# Nanobody mutations against ribosomal protein bS20

The target is small ribosomal subunit protein bS20 from a Planctomycetota bacterium.

Target sequence: MANSLQAKKRIRQNEKSRLRNKGAKSEIKTLTKKFHSMVESQDKAGAESAFQELSSCLDKAAKNNLYHRNNIARQKSTIAGLLAGLNG

Starting nanobody, numbered sequentially: EVQLVESGGGLVQPGGSLRLSCAASGFTSNIIAMAWFRQAPGKEREFVAESRKDRPTRYGASVVGRFTMSRDDSKNTVYLQMNSLRAEDTAVYYCAAYAWTSDGGLTSYWGQGTLVTVSS

Folding the sequences together gives this model.
């Protein structure tokens, strides 16, 4: 009885965590495409806005251990470099 | 995986010229852009030039008119022709490549850098 209730709780918690992580990864992909689209069209204001939104999303992912911190640092450095090339 | 190796750095007098090369290996079709950055001692990394497919090359304000970036696709190599060099151009010059990852993100590859010293 007690083991069955603890098992059900773990299943609900694992599913909640899995859905949250899937949503966060999907949001990062969407924001990355948005950012790149703004850079490709040379829309400085749009690219800067998308950069800030994507950077915030990446910072949250680092706090939640969704990605390794080195992966997050690399993504942030990449988008900062692309923005620098646009503003250059 | 993409690997970038810079070469062509050295010591040159003011007003002189150098041509930097960046050889790419492990090239993928997912490369978005190639770029040059530089970092002088005690300063932050500075954008120098960026080449995108089907777009004019962009240059940093401090180098526009003096530096020319070009590409030789047959050798998988990008170049930075640096003319009218000044002491403030002294820096380690880095080649970078930007690419899509397989999971829809963005990543960058960086070379080890090549030192350019402009001094009398």

All structures and mutational effects here come from computation, not from experiment.

## Step 1: Y98F/S108A

Y98F/S108A probably leaves the binder holding the target far less tightly. In the starting CDR3 loop, Y98 lies against target T78, G81 and L82, while S108 hydrogen-bonds to T78 through both backbone and side chain. With both hydroxyls gone, no reliable pose emerges, so either or both may matter.

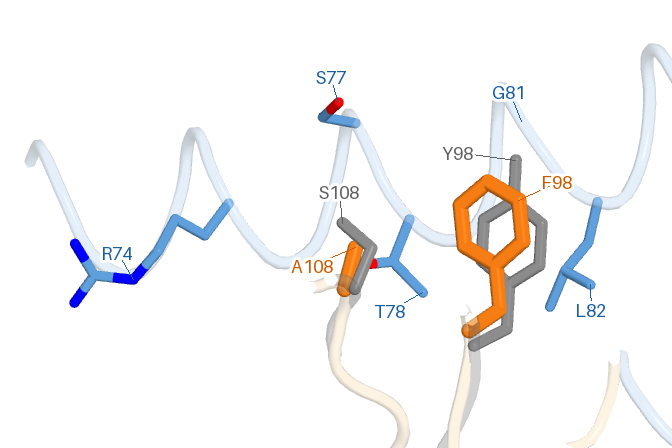
Y98F/S108A near target T78, G81 and L82, with old side chains gray, new ones orange and target residues blue. These views use one predicted model apiece and draw its polar contacts as dashes; the text counts only contacts that most of the models share.

## Step 2: T107Q/S108N

T107Q/S108N makes for a much worse predicted binder. Binder T107 grazes target R74 and T78, beside the bonds made by S108. The two larger amides give no dependable pose, and this step cannot separate their effects.

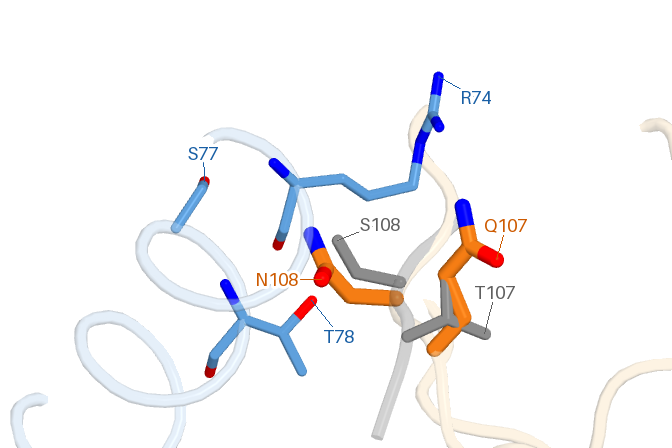
T107Q/S108N overlaid on the earlier pose, beside target R74, S77 and T78.

## Step 3: Y98P/G104W

Compared with the current lead, Y98P/G104W is predicted to be far worse. Proline removes the ring that rests on the target helix, and tryptophan adds bulk where G104 skims target K29 and T32. Either could distort CDR3, and the binder's placement becomes uncertain.

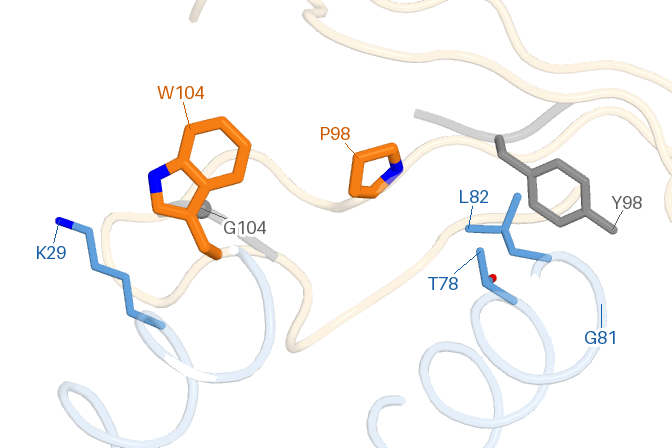
Y98P/G104W with target K29, T78, G81 and L82.

## Step 4: E50Q/R58L

E50Q/R58L is expected to tighten binding, and the variant becomes the current lead. In CDR2, R58 touches target L86 and hydrogen-bonds to the backbone of G85 and L86. Leucine gives up those bonds but nestles against both residues, while position 50 stays in marginal contact. Neutral side chains may suit this uncharged patch better.

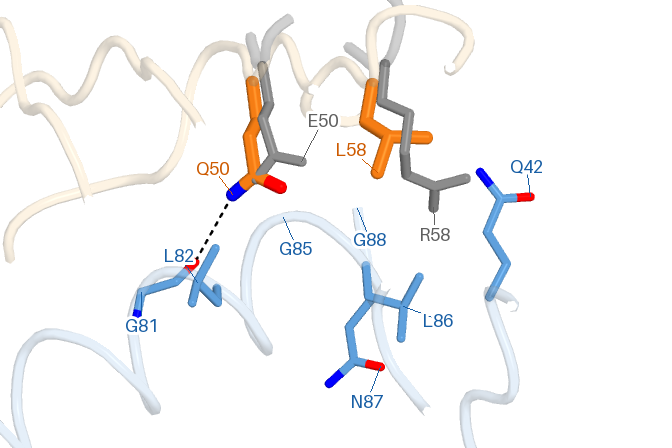
E50Q/R58L near target G81, L82, G85 and L86.

## Step 5: Q50I/G104S

Q50I/G104S makes for a far poorer binder in the model. Q50 only brushes target G81, L82 and G85, and G104 is similarly peripheral, yet the variant has no convincing pose. Such light contacts do not explain the loss.

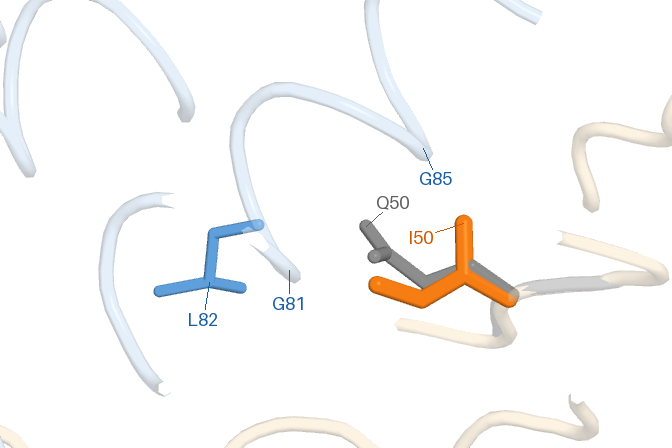
Q50I overlaid on the earlier pose, near target G81, L82 and G85.

## Step 6: R52F/S108L

Set against the current lead, R52F/S108L is computed to be much worse. Binder R52 rests on target V39, hydrogen-bonds to its backbone and forms a salt bridge with E40. Phenylalanine cannot make these polar links, nor can leucine replace the S108 hydroxyl at target T78, which may be why no clear pose remains.

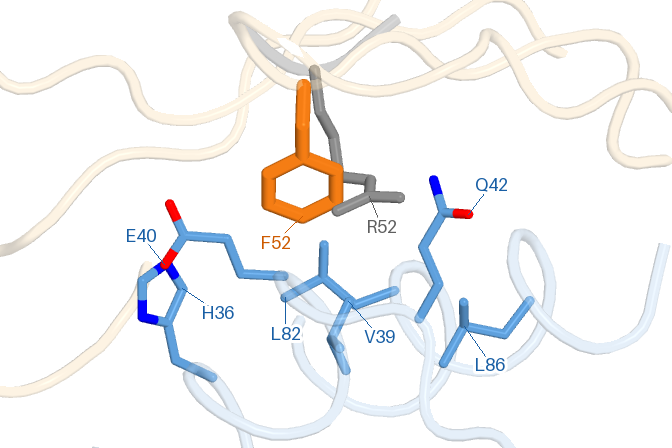
R52F among target H36, V39, E40 and Q42.

## Step 7: Y59V/G104P

Y59V/G104P is predicted to loosen binding. Position 59 grazes target G88 either way, but P104 now meets target Y67 and Q75, and binder W100 gains target K33. The added contacts do not account for the decline; perhaps proline strains the loop.

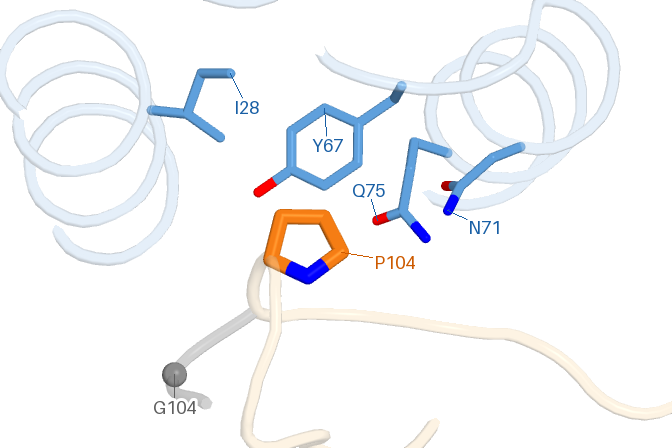
G104P near target Y67 and Q75, with the old binder overlaid on the new pose.

## Step 8: A33S/R52L

A33S/R52L yields a worse modelled binder. Position 33 remains at the fringe of target L82. L52 loses the arginine's backbone bond and salt bridge and scarcely reaches target V39, while binder L58 slips off target G85. Losing the arginine seems the likelier cause.

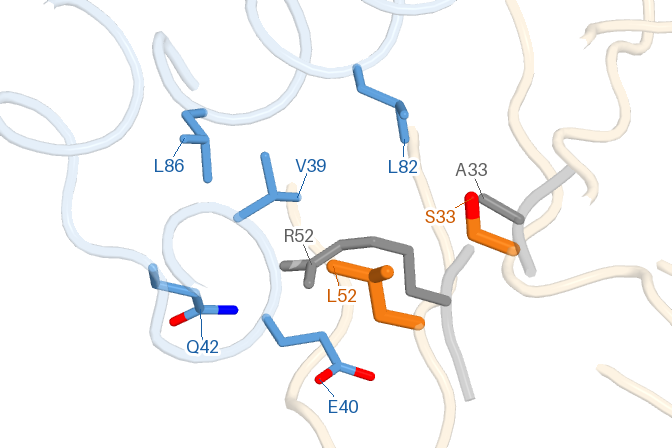
A33S/R52L with target V39, E40 and L82.

## Step 9: R52Y/Y98N

Relative to the current lead, the prediction for R52Y/Y98N is far worse. The binder loses both the charge that pairs with target E40 and the ring covering target T78, G81 and L82. Disturbing two anchors plausibly explains the lack of a trustworthy pose.

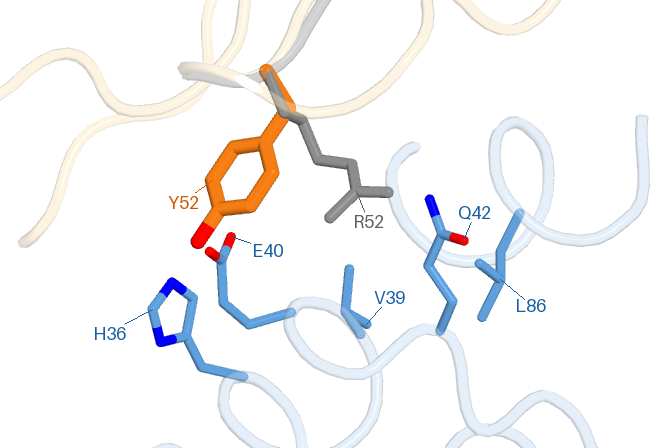
R52Y overlaid on the earlier pose, near target V39 and E40.

## Step 10: Y98L/T107E

Y98L/T107E is expected to weaken binding greatly. Glutamate could in principle pair with target R74, but there is no reliable pose to support that. Leucine may be a poor substitute for the tyrosine lying over target G81.

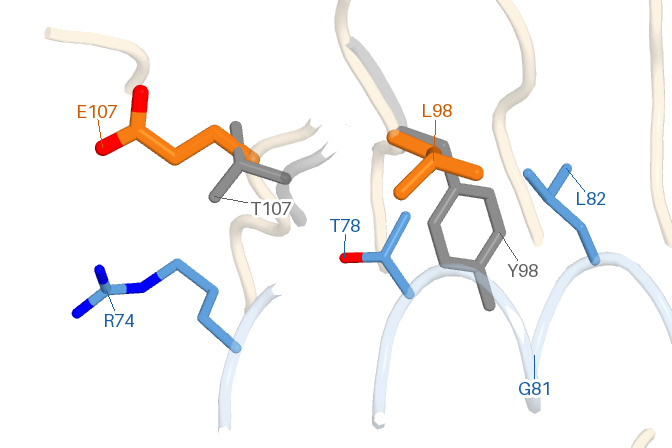
Y98L/T107E overlaid on the earlier pose, with target R74, T78, G81 and L82.

## Step 11: D103E/S108V

D103E/S108V makes for a much weaker predicted binder. D103E lengthens a side chain on the edge of target K29 and Y67, and valine removes the hydroxyl bonded to target T78. The pose becomes uncertain, possibly because of that missing bond.

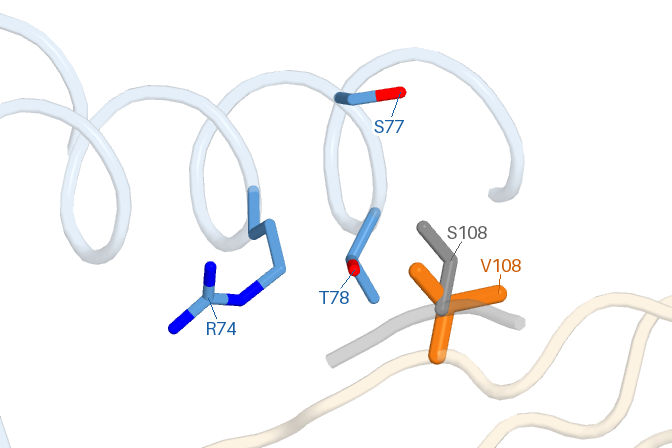
S108V beside target R74, S77 and T78.

## Step 12: Y98E/T107S

Next to the current lead, Y98E/T107S comes out far worse in the model. T107S trims a lightly engaged residue, whereas Y98E puts a carboxylate where the ring meets target G81 and L82. Burying that charge is probably costly, and no credible pose is found.

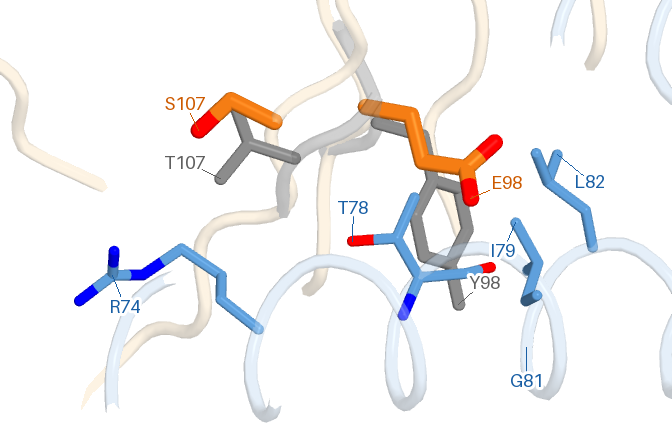
Y98E/T107S overlaid on the earlier pose, with target R74, T78, G81 and L82.

## Step 13: D54S/S108N

D54S/S108N is predicted to strengthen binding, and both mutations carry forward. Position 54 has no persistent target contact before or after. N108 keeps the hydrogen bonds to target T78, and adds a side-chain bond to S77 and a backbone bond to R74. This wider network plausibly drives the gain, suggesting that the trouble in step 2 lies with T107Q or the earlier background.

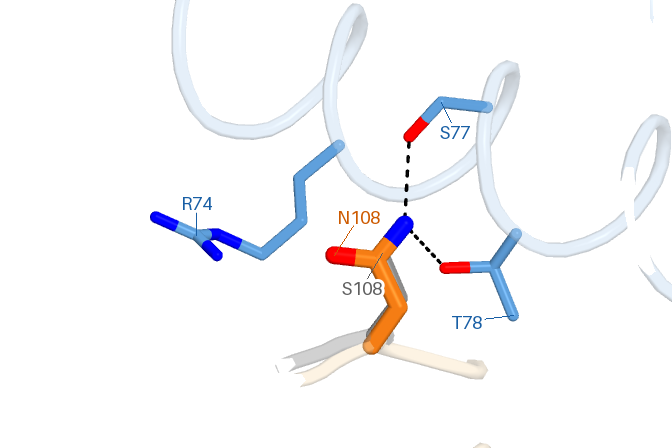
S108N beside target R74, S77 and T78.

## Step 14: R55L/L106R

R55L/L106R gives a far worse computed binder. R55 hydrogen-bonds to target Q42 and the E40 backbone, while L106 sits against target T32 and T78. The swap removes those hydrogen-bond donors and puts charge at a packing site, and either could explain the unresolved pose.

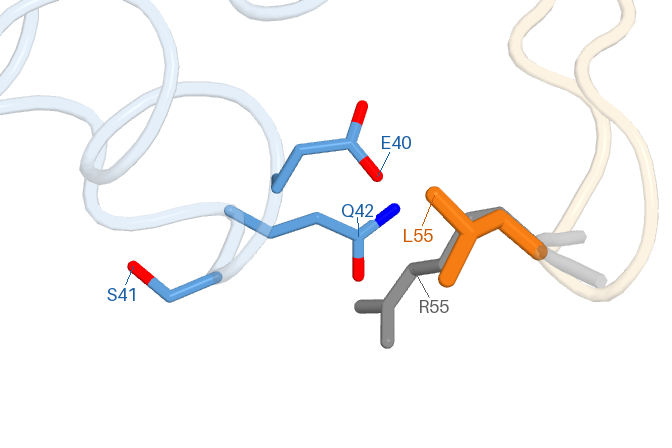
R55L overlaid on the earlier pose, near target E40, S41 and Q42.

## Step 15: I32S/R55Y

Against the current lead, I32S/R55Y is predicted to be worse. Binder S32 gains a hydrogen bond to target H36, and W100 and L106 add contacts with target K33 and H36, respectively. However, Y55 merely leans on target E40, binder R52 loses its salt bridge, and binder F47 leaves target A84. The lost polar links appear to outweigh the gains.

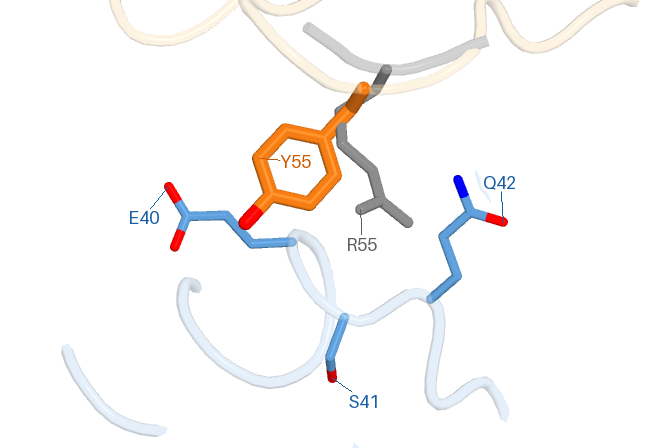
R55Y near target E40, S41 and Q42.

## Step 16: I32V/G105L

I32V/G105L is expected to make binding tighter, giving a new current lead. V32 settles against target H36, and L105 reaches target K29, Y67 and Q75, where glycine offers little contact. Binder Q50 gains a bond to the target G81 backbone and W100 picks up target K33, though F47 loses target A84. Leucine filling unused space is a reasonable explanation, but neither mutation is tested alone.

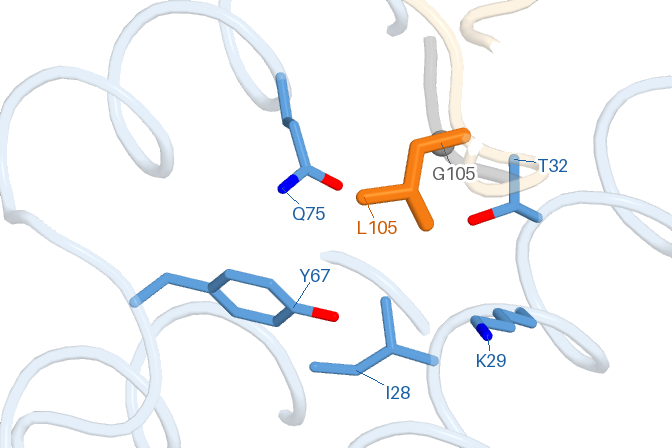
G105L among target K29, T32, Y67 and Q75.

## Step 17: L106F/Y109V

L106F/Y109V makes for a far worse binder in the prediction. L106 rests against target T32, while Y109 only skims target R74. The variant cannot be placed reliably; phenylalanine may crowd its site, or valine may unsettle the base of CDR3.

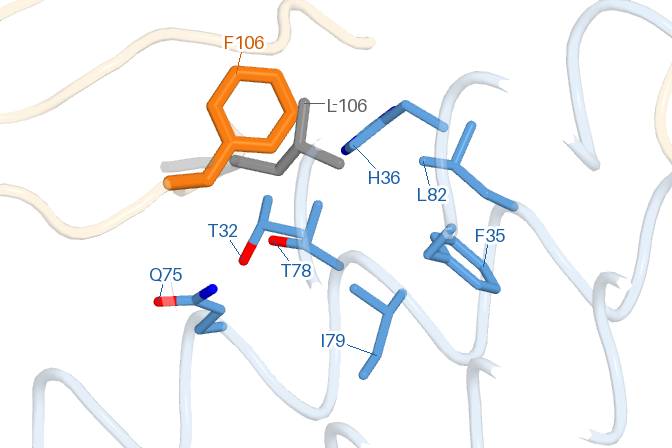
L106F among target T32, F35, H36 and T78.

## Step 18: L106S/Y109F

L106S/Y109F is computed to be about equivalent to the current lead and is not kept. S106 trades target T32 for a hydrogen bond to H36, and F109 makes no lasting contact. Binder F47 exchanges target G88 for A84, Q50 shifts its bond to the target L82 backbone, and R52 loses its salt bridge. Gains and losses seem to cancel.

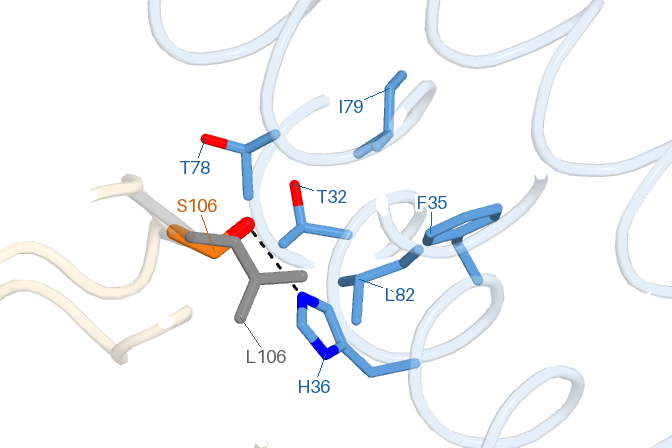
L106S among target T32, F35, H36 and T78.

## The design with E50Q/R58L, D54S/S108N and I32V/G105L

The best design comes from step 16. It has a confidently modelled interface and is predicted to bind far better than the start.

Final sequence: EVQLVESGGGLVQPGGSLRLSCAASGFTSNIVAMAWFRQAPGKEREFVAQSRKSRPTLYGASVVGRFTMSRDDSKNTVYLQMNSLRAEDTAVYYCAAYAWTSDGLLTNYWGQGTLVTVSS

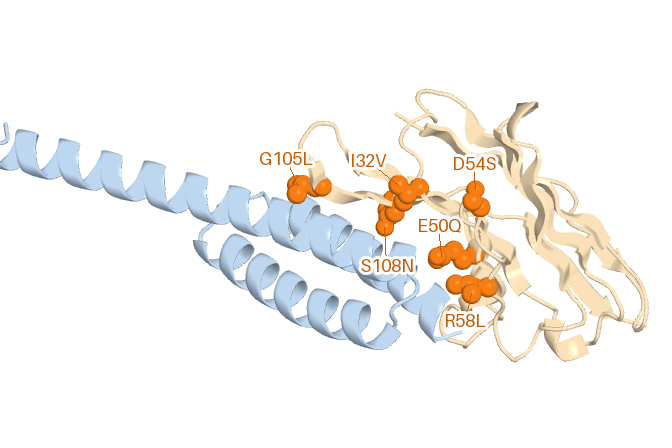
The final complex, with the target pale blue, the binder pale orange and the mutated side chains as orange spheres.

## What bS20 wants from a binder

Along the target helix from R74 to L86, the predictions favor tyrosine at binder position 98 and a compact hydrogen-bonding side chain at 108, preferably asparagine, beside T107. Binder F47, Q50 and L58 cover the far end of that helix with neutral side chains. Around target V39, E40 and Q42, arginines are preferred at binder positions 52 and 55. Binder V32, W100, L105 and L106 supply nonpolar packing along target K29 to H36, although serine appears tolerable at 106.

The predictions disfavor variants that replace Y98 or either arginine, make 108 nonpolar, put phenylalanine or arginine at 106, or alter G104 or T107. Because every mutation comes paired with another, these preferences at individual positions remain inferences.